Interviewer: How does a binder hold on to a patch where greasy side chains lie among polar and charged ones? That is the problem on this anti-sigma factor antagonist, and our binder is a nanobody.

The target sequence is MGAGWKMESSIDKALIKIIGEVDFTGTPELREEMHDFVKNTAGEVQVDLSELDYLDSSGLASLIELRRILSKEGRSVRIIAVTEQVDRLLNLTQVKSLFGVT

The starting nanobody is EVQLVESGGGLVQAGGSLRLSCAASGFTIRISIMGWYRQAPGKQRVVVASILAGGFTIYANSVKGRFTISRDNAKNTVYLQMNSLKPEDTAVYYCARLRLEPGGKVSSWGQGTQVTVSS

Modelled complex:
Amino acid sequence: MGAGWKMESSIDKALIKIIGEVDFTGTPELREEMHDFVKNTAGEVQVDLSELDYLDSSGLASLIELRRILSKEGRSVRIIAVTEQVDRLLNLTQVKSLFGVT
Amino acid sequence: EVQLVESGGGLVQAGGSLRLSCAASGFTIRISIMGWYRQAPGKQRVVVASILAGGFTIYANSVKGRFTISRDNAKNTVYLQMNSLKPEDTAVYYCARLRLEPGGKVSSWGQGTQVTVSS
């Protein structure tokens, strides 16, 4: 099946935007694209989730992995925007503070 | 039908340990977000620990280093190991399957198990 999500990136700004619905079927490809993005960027990674409509356990785990691999390089990650639905999930899990969401 | 059954609560002296269990049926915990919550008298129910697909764990700051969430996928059971217990840990502890639904509600709760820590 085609992916219900896509990723847009700006290497110059170390910015990724994830759009659509991420579930366990799309997570392996998302993880691969995130790893490639990290290899080609420097500094703090900014993550725009303003068009992410759904995120399940596997998708959340992928974001946490992104933070972990960046931390190994002394880098950080910041979520700069979220949908209401994703914000509720981040609150329920107490993950929100890990990503600098304001 | 989704069911969550907690056990392992009880009365314990400060500094002691307890292990809570949550037997799940009607779904598989391996690909679910599972959590332990607690509600102290007169307070809101708050998250204590979560475990995600892939085994990632998240803890409230008040319990980090003292509590450990784990799971046994073969038994479809989630655990909370509680060490170095303090009187402020006294609460009803609930197991939950965390799932985003319209309105932000958690989709399933257990019945709760009382943990009382005496000084």

Designer: It has to cover the nonpolar surface without stranding polar groups away from water. At the start, CDR1 and CDR2 sit by the target helix running through Ser57 and Ile64, CDR3 meets the helix bearing Gln85 and Leu92, and framework residues contact Leu92 and Gln94 of the target. Nanobody numbering is sequential. Every structure and every effect on binding here is a computed prediction, not a measurement.

Interviewer: The first trial puts asparagine in place of the binder's Leu100 and lysine in place of Gly104. What is the impact?

Designer: Predicted binding strength decreases. In CDR3, Leu100 rests against the target's Gln85, while Gly104 grazes its Arg88 and Leu92. The variant has no reliable placement on the target. Losing a nonpolar side chain could hurt, as could a positive charge near Arg88, but the two effects can't be separated.

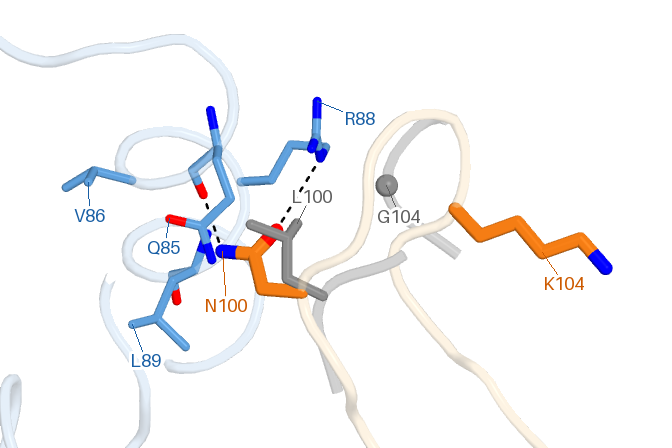
Asparagine in place of Leu100 and lysine in place of Gly104, with old side chains gray, new ones orange, and target Gln85, Val86, Arg88 and Leu89 blue. Throughout, dashed lines are the polar contacts of just the one model drawn; some don't hold up in repeat predictions, and the text doesn't count them.

Interviewer: Does tyrosine in place of Ser50 weaken or strengthen the binder's grip?

Designer: It weakens the predicted grip. This CDR2 serine just brushes the target's Thr93. With tyrosine the binding geometry is uncertain, so I can only infer that the ring needs more room than it has.

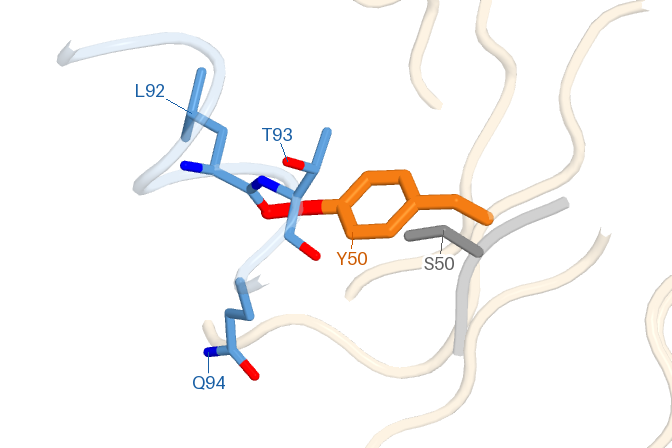
Tyrosine in place of Ser50, beside target Leu92, Thr93 and Gln94.

Interviewer: Does binding survive alanine in place of the binder's Ile33 intact?

Designer: No, it is predicted to weaken. Ile33, in CDR1, lies against the target's Ser57 and Thr93, bridging both helices. The alanine variant gives no trustworthy complex, perhaps because a methyl group cannot fill that space.

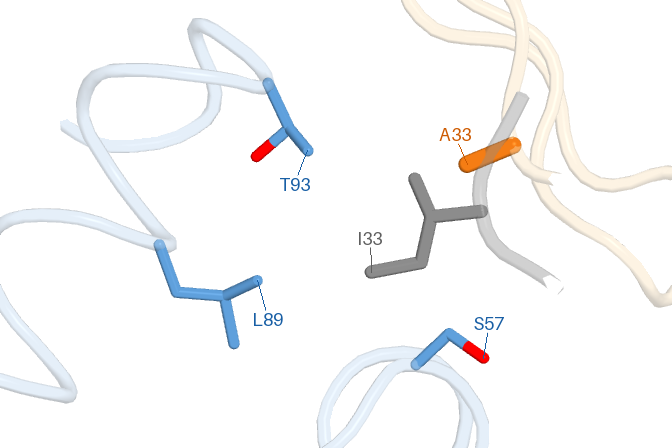
Alanine in place of Ile33, with target Ser57, Leu89 and Thr93.

Interviewer: Suppose the binder has methionine in place of Leu100. What happens?

Designer: Predicted binding increases greatly, and this becomes the running best. Where leucine meets only the target's Gln85, methionine also reaches Tyr54, Leu55, Val86 and Leu89. Its flexible, unbranched chain probably threads between the target's loop and helix. Elsewhere, binder Ile33 gains contact with target Leu89, binder Leu98 with target Leu92, and binder Val106 with target Arg88.

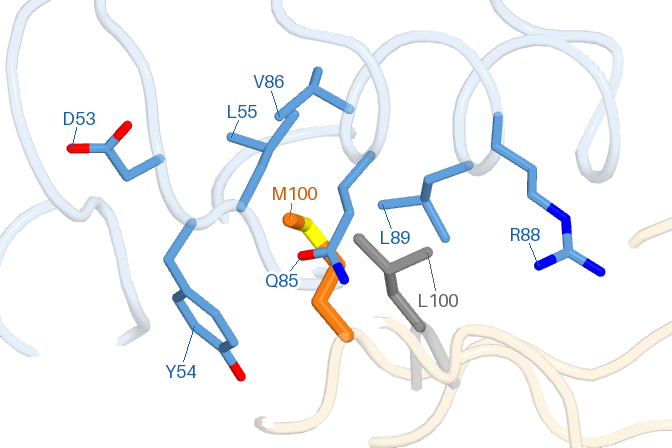
Methionine in place of Leu100, with target Tyr54, Leu55, Gln85, Val86 and Leu89.

Interviewer: Tell me if isoleucine in place of the binder's Lys105 compromises binding.

Designer: It doesn't; it strengthens predicted binding and is carried forward. This CDR3 lysine only skims the target's Gln85, whereas isoleucine settles against Arg88, Leu89 and Leu92. Covering those leucines and removing a positive charge near the arginine may both help. The binder also gains a backbone hydrogen bond from Ser32 to target Ser57, and its Phe56 and Ile58 reach target Ala61 and Ile64 respectively. However, binder Leu98 leaves target Thr93, and binder Val106 leaves target Arg88.

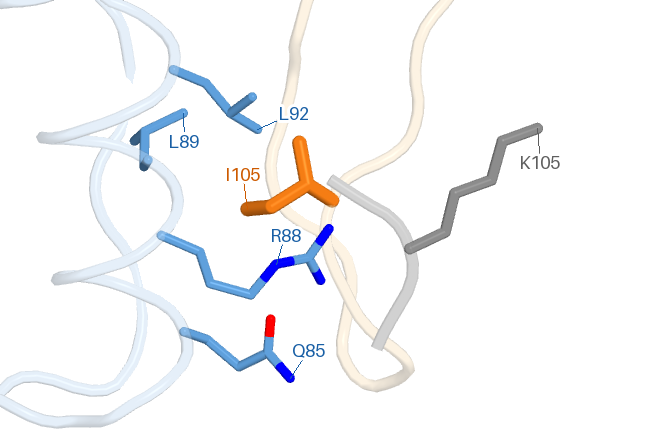
Isoleucine in place of Lys105, with target Gln85, Arg88, Leu89 and Leu92.

Interviewer: Is isoleucine in place of the binder's Ser107 likely to be harmful?

Designer: No, it is predicted to be about neutral, so serine stays. Ser107, in CDR3, has no consistent partner, while isoleucine touches the target's Leu92. The binder already covers that leucine, which may be why more contact adds little.

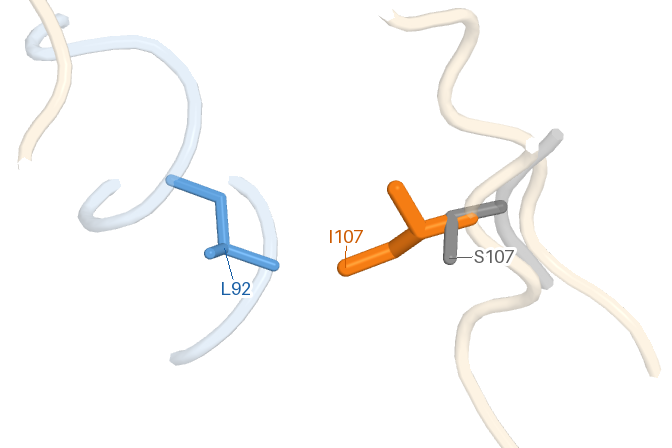
Isoleucine in place of Ser107, beside target Leu92.

Interviewer: What is the impact of leucine in place of the binder's Ile105?

Designer: Computed binding strength falls sharply. Leucine keeps the target's Arg88 and Leu89 and adds a backbone hydrogen bond to Gln85, but loses Leu92. The contacts that binder Ser32, Phe56 and Ile58 gained with isoleucine also disappear. Since these side chains are isomers, shape seems to matter beyond greasiness.

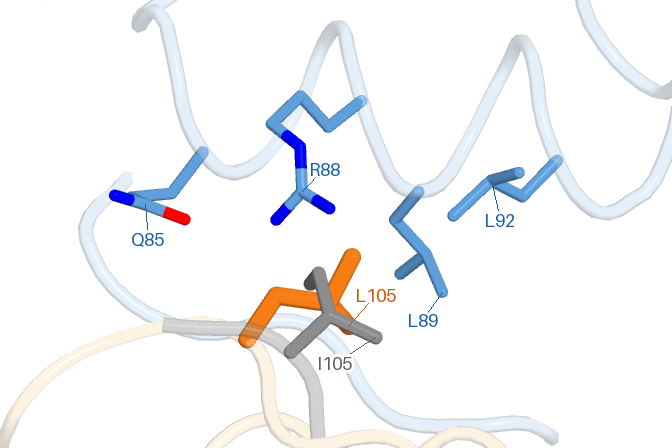
Leucine in place of Ile105, with target Gln85, Arg88, Leu89 and Leu92.

Interviewer: Take valine in place of Ile29 with isoleucine in place of Leu52, both on the binder. Weaker grip or stronger?

Designer: Stronger, by prediction, and both join the running best. Position 29, in CDR1, makes no lasting target contact either way. In CDR2, Leu52 leans on the target's Leu60, and isoleucine extends that to Ala61. A closer fit to the helix is plausible, though neither change is tested alone.

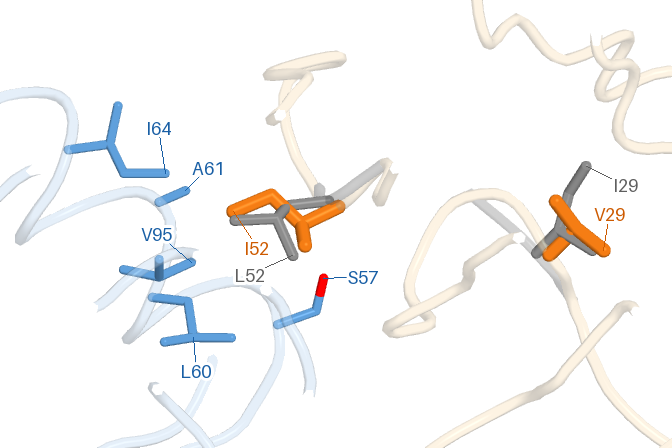
Isoleucine in place of Leu52, paired with valine in place of Ile29, with target Ser57, Leu60, Ala61, Ile64 and Val95.

Interviewer: Does binding stay intact with leucine in place of the binder's Ile31?

Designer: Yes, predicted binding is about the same, and the change isn't kept. Either side chain at this CDR1 position merely grazes the target's Ser57, so its branching probably matters little.

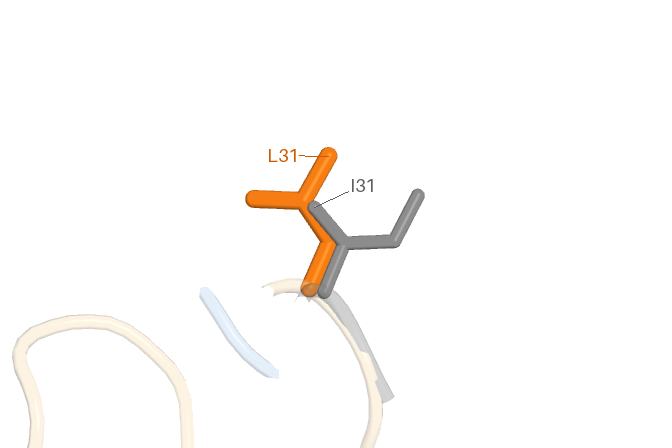
Leucine in place of Ile31, with no target residue near enough to draw.

Interviewer: What happens if the binder now has leucine in place of Met100?

Designer: Predicted binding decreases greatly. Leucine touches the target's Asp53, Leu55, Gln85 and Val86, with a hydrogen bond between its backbone and Leu55's, but gives up Tyr54 and Leu89. Binder Ile33, Tyr37 and Arg99 pick up contacts, while binder Ile58 loses target Ile64 and Leu98, and binder Ile105 loses target Leu92. The gains apparently cannot replace the nonpolar fit that methionine allows.

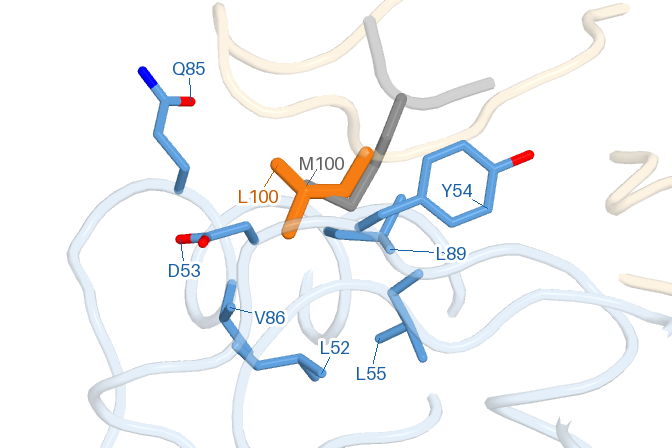
Leucine in place of Met100, with target Asp53, Tyr54, Leu55, Gln85, Val86 and Leu89.

Interviewer: Do glutamine in place of the binder's Ile33 and asparagine in place of its Ile52 compromise binding?

Designer: Yes, predicted binding is severely compromised. Ile33 covers the target's Ser57, Leu60 and Leu89, and Ile52 its Leu60 and Ala61. No dependable arrangement emerges for the variant. Amides are costly to bury against hydrocarbon, a likely explanation, but neither change can be singled out.

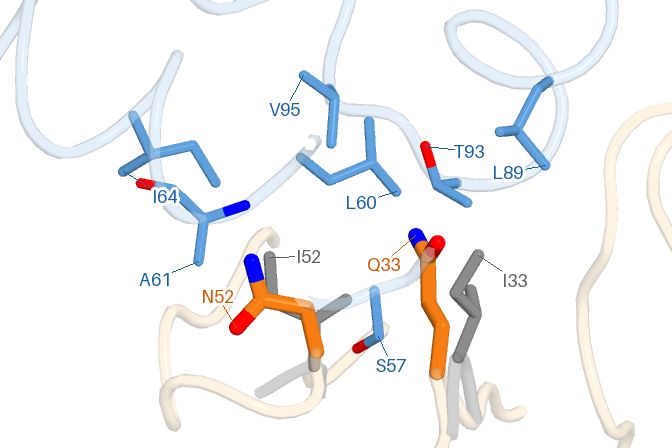
Glutamine in place of Ile33 and asparagine in place of Ile52, laid onto the earlier design's pose, with target Ser57, Leu60, Ala61 and Leu89.

Interviewer: Is threonine in place of the binder's Ile58 likely to do harm?

Designer: Yes, the predicted harm is large. This CDR2 isoleucine nestles among the target's Ile64, Gln94, Val95 and Leu98. Threonine hydrogen bonds to the backbone of target Thr93 and keeps those contacts except Ile64. The new bond seems a poor trade for nonpolar reach.

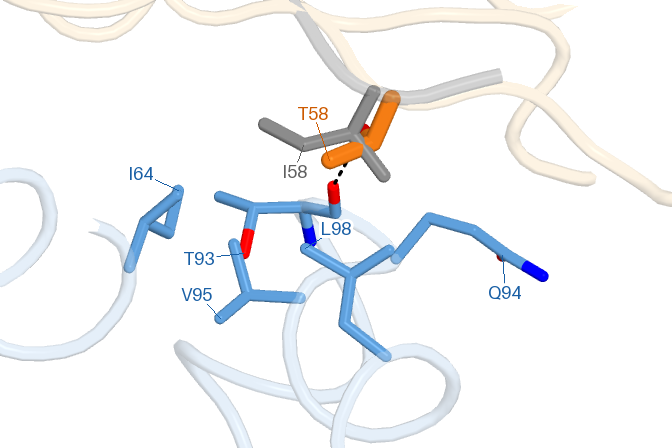
Threonine in place of Ile58, with target Ile64, Thr93, Gln94, Val95 and Leu98.

Interviewer: Identify the impact of valine in place of Ile31 and tyrosine in place of Ser32, both in CDR1.

Designer: Modelled binding strength decreases. Position 31 still only brushes the target's Ser57, but tyrosine lacks the backbone hydrogen bond that Ser32 makes to it. Binder Leu98 also loses target Leu89. The bulky ring may shift the loop, although valine could contribute.

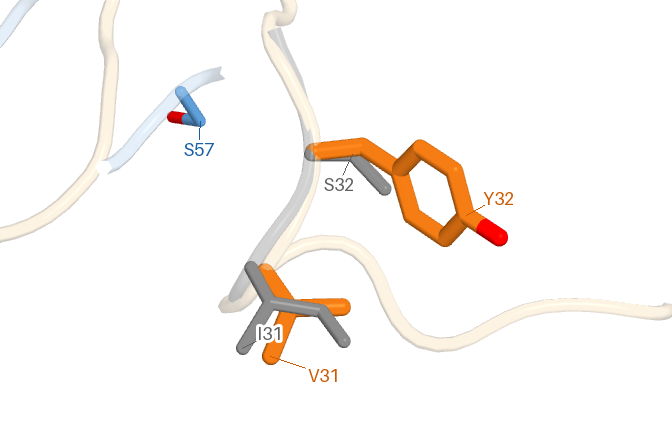
Tyrosine in place of Ser32 and valine in place of Ile31, beside target Ser57.

Interviewer: Does alanine in place of Gly104 loosen or tighten the binder's grip?

Designer: Neither, the predicted grip is essentially unchanged, and glycine stays. Both residues scarcely reach the target's Gln85, so the extra methyl group seems to have little to do.

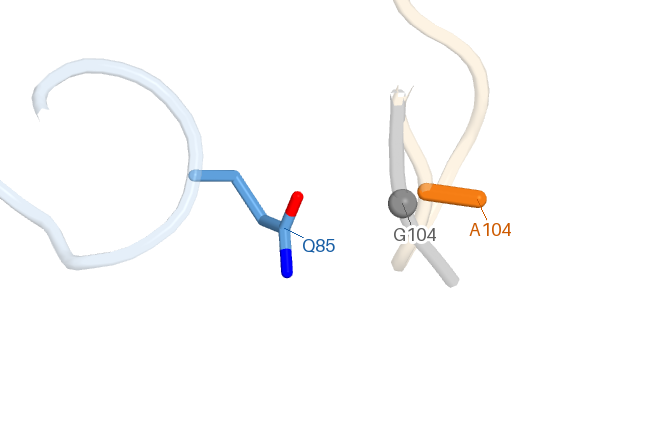
Alanine in place of Gly104, beside target Gln85.

Interviewer: Does binding survive proline in place of the binder's Ile105 intact?

Designer: No, it is predicted to weaken greatly. Proline still meets the target's Arg88, Leu89 and Leu92, so the local contacts don't explain it. Farther off, binder Ile58 loses target Ile64 and Leu98, while binder Ile52 gains that Ile64. Proline's constrained backbone may alter how the whole nanobody sits.

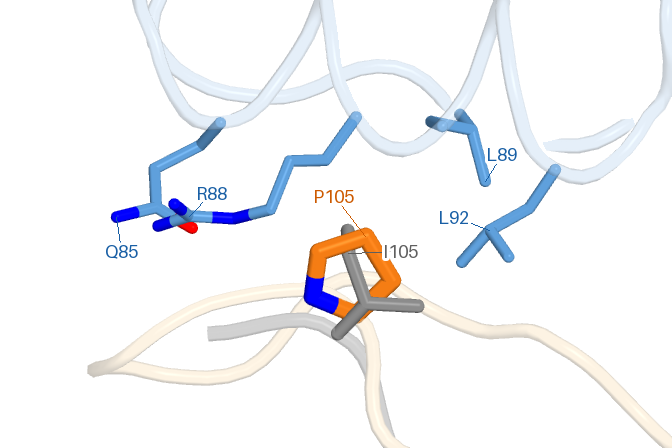
Proline in place of Ile105, with target Gln85, Arg88, Leu89 and Leu92.

Interviewer: What happens with tryptophan in place of the binder's Phe56 and histidine in place of its Glu101?

Designer: Predicted binding stays about put, and neither is kept. In CDR2, Phe56 lies on the target's Ala61 and Ile64, and tryptophan spreads onto Glu65 and Arg68 too. Position 101, in CDR3, has no stable contact either way. Covering those charged residues may offer little, unless the two changes offset each other.

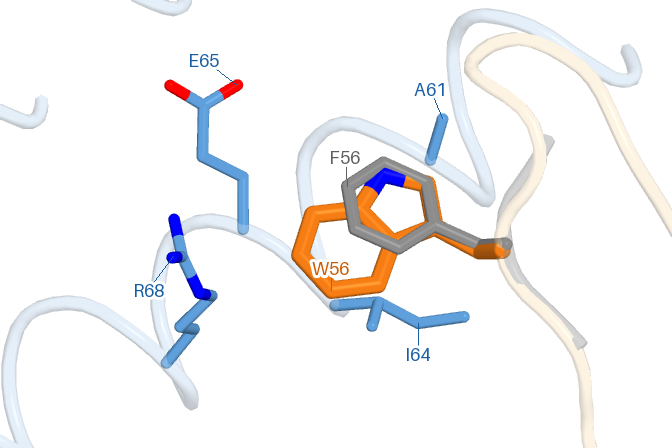
Tryptophan in place of Phe56, with target Ala61, Ile64, Glu65 and Arg68.

Interviewer: Tell me if glycine in place of the binder's Ser32, with arginine in place of its Ile58, compromises binding.

Designer: Yes, predicted binding is compromised. Glycine preserves the backbone hydrogen bond to target Ser57. Arginine keeps the target's Gln94, Val95 and Leu98, and hydrogen bonds to Ser97 and the Gln94 backbone, but loses Ile64. Binder Ile105 also loses target Leu92. This resembles threonine's trade of nonpolar contact for polar bonds, though glycine's flexibility may share the blame.

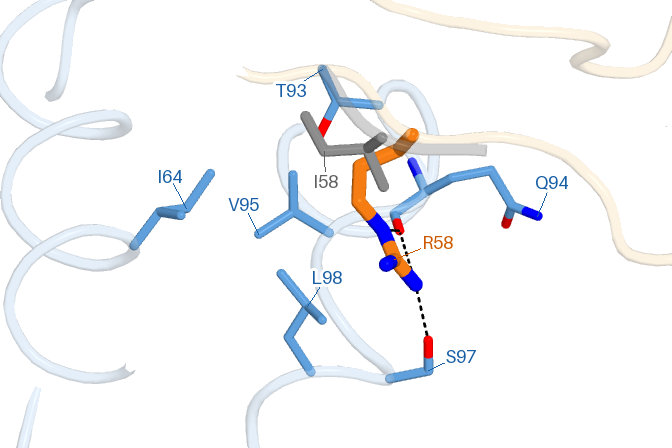
Arginine in place of Ile58, with target Ile64, Gln94, Val95, Ser97 and Leu98.

Interviewer: Which design ranks best overall?

Designer: The one carrying Val29, Ile52, Met100 and Ile105. Its predicted binding is far better than the start's, and its interface is modelled with confidence.

Its sequence is EVQLVESGGGLVQAGGSLRLSCAASGFTVRISIMGWYRQAPGKQRVVVASIIAGGFTIYANSVKGRFTISRDNAKNTVYLQMNSLKPEDTAVYYCARLRMEPGGIVSSWGQGTQVTVSS

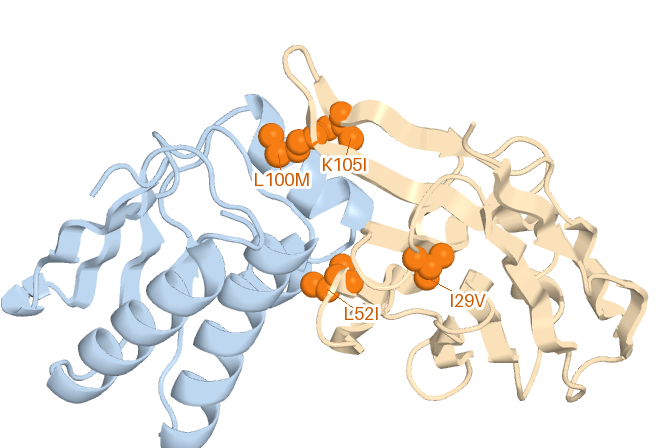
The whole final complex, with the target pale blue, the binder pale orange, and side chains that differ from the start as orange spheres.

Interviewer: So what does this target want from a binder?

Designer: The predictions favor nonpolar side chains of particular shapes. In CDR3, they favor flexible methionine at 100, reaching between the target's Tyr54 and Leu89, and isoleucine at 105, against its Arg88, Leu89 and Leu92. In the other loops, they favor isoleucines at 33 and 52 over target Leu60, though the evidence for 52 comes from paired changes, and isoleucine at 58 spanning target Ile64 and Val95. Hydrogen bonds border this core, from the backbones of binder Ser32 and Ala53 to target Ser57, and from binder Tyr37 and Ser50 to the target's backbone at Leu92 and Thr93.

On the binder, the predictions argue against shrinking Ile33, putting a large ring at 50, using leucine at 100 or 105, or placing proline at 105. Extra contact at the rim brings no clear predicted gain, and polar replacements in the core are disfavored even when they add hydrogen bonds.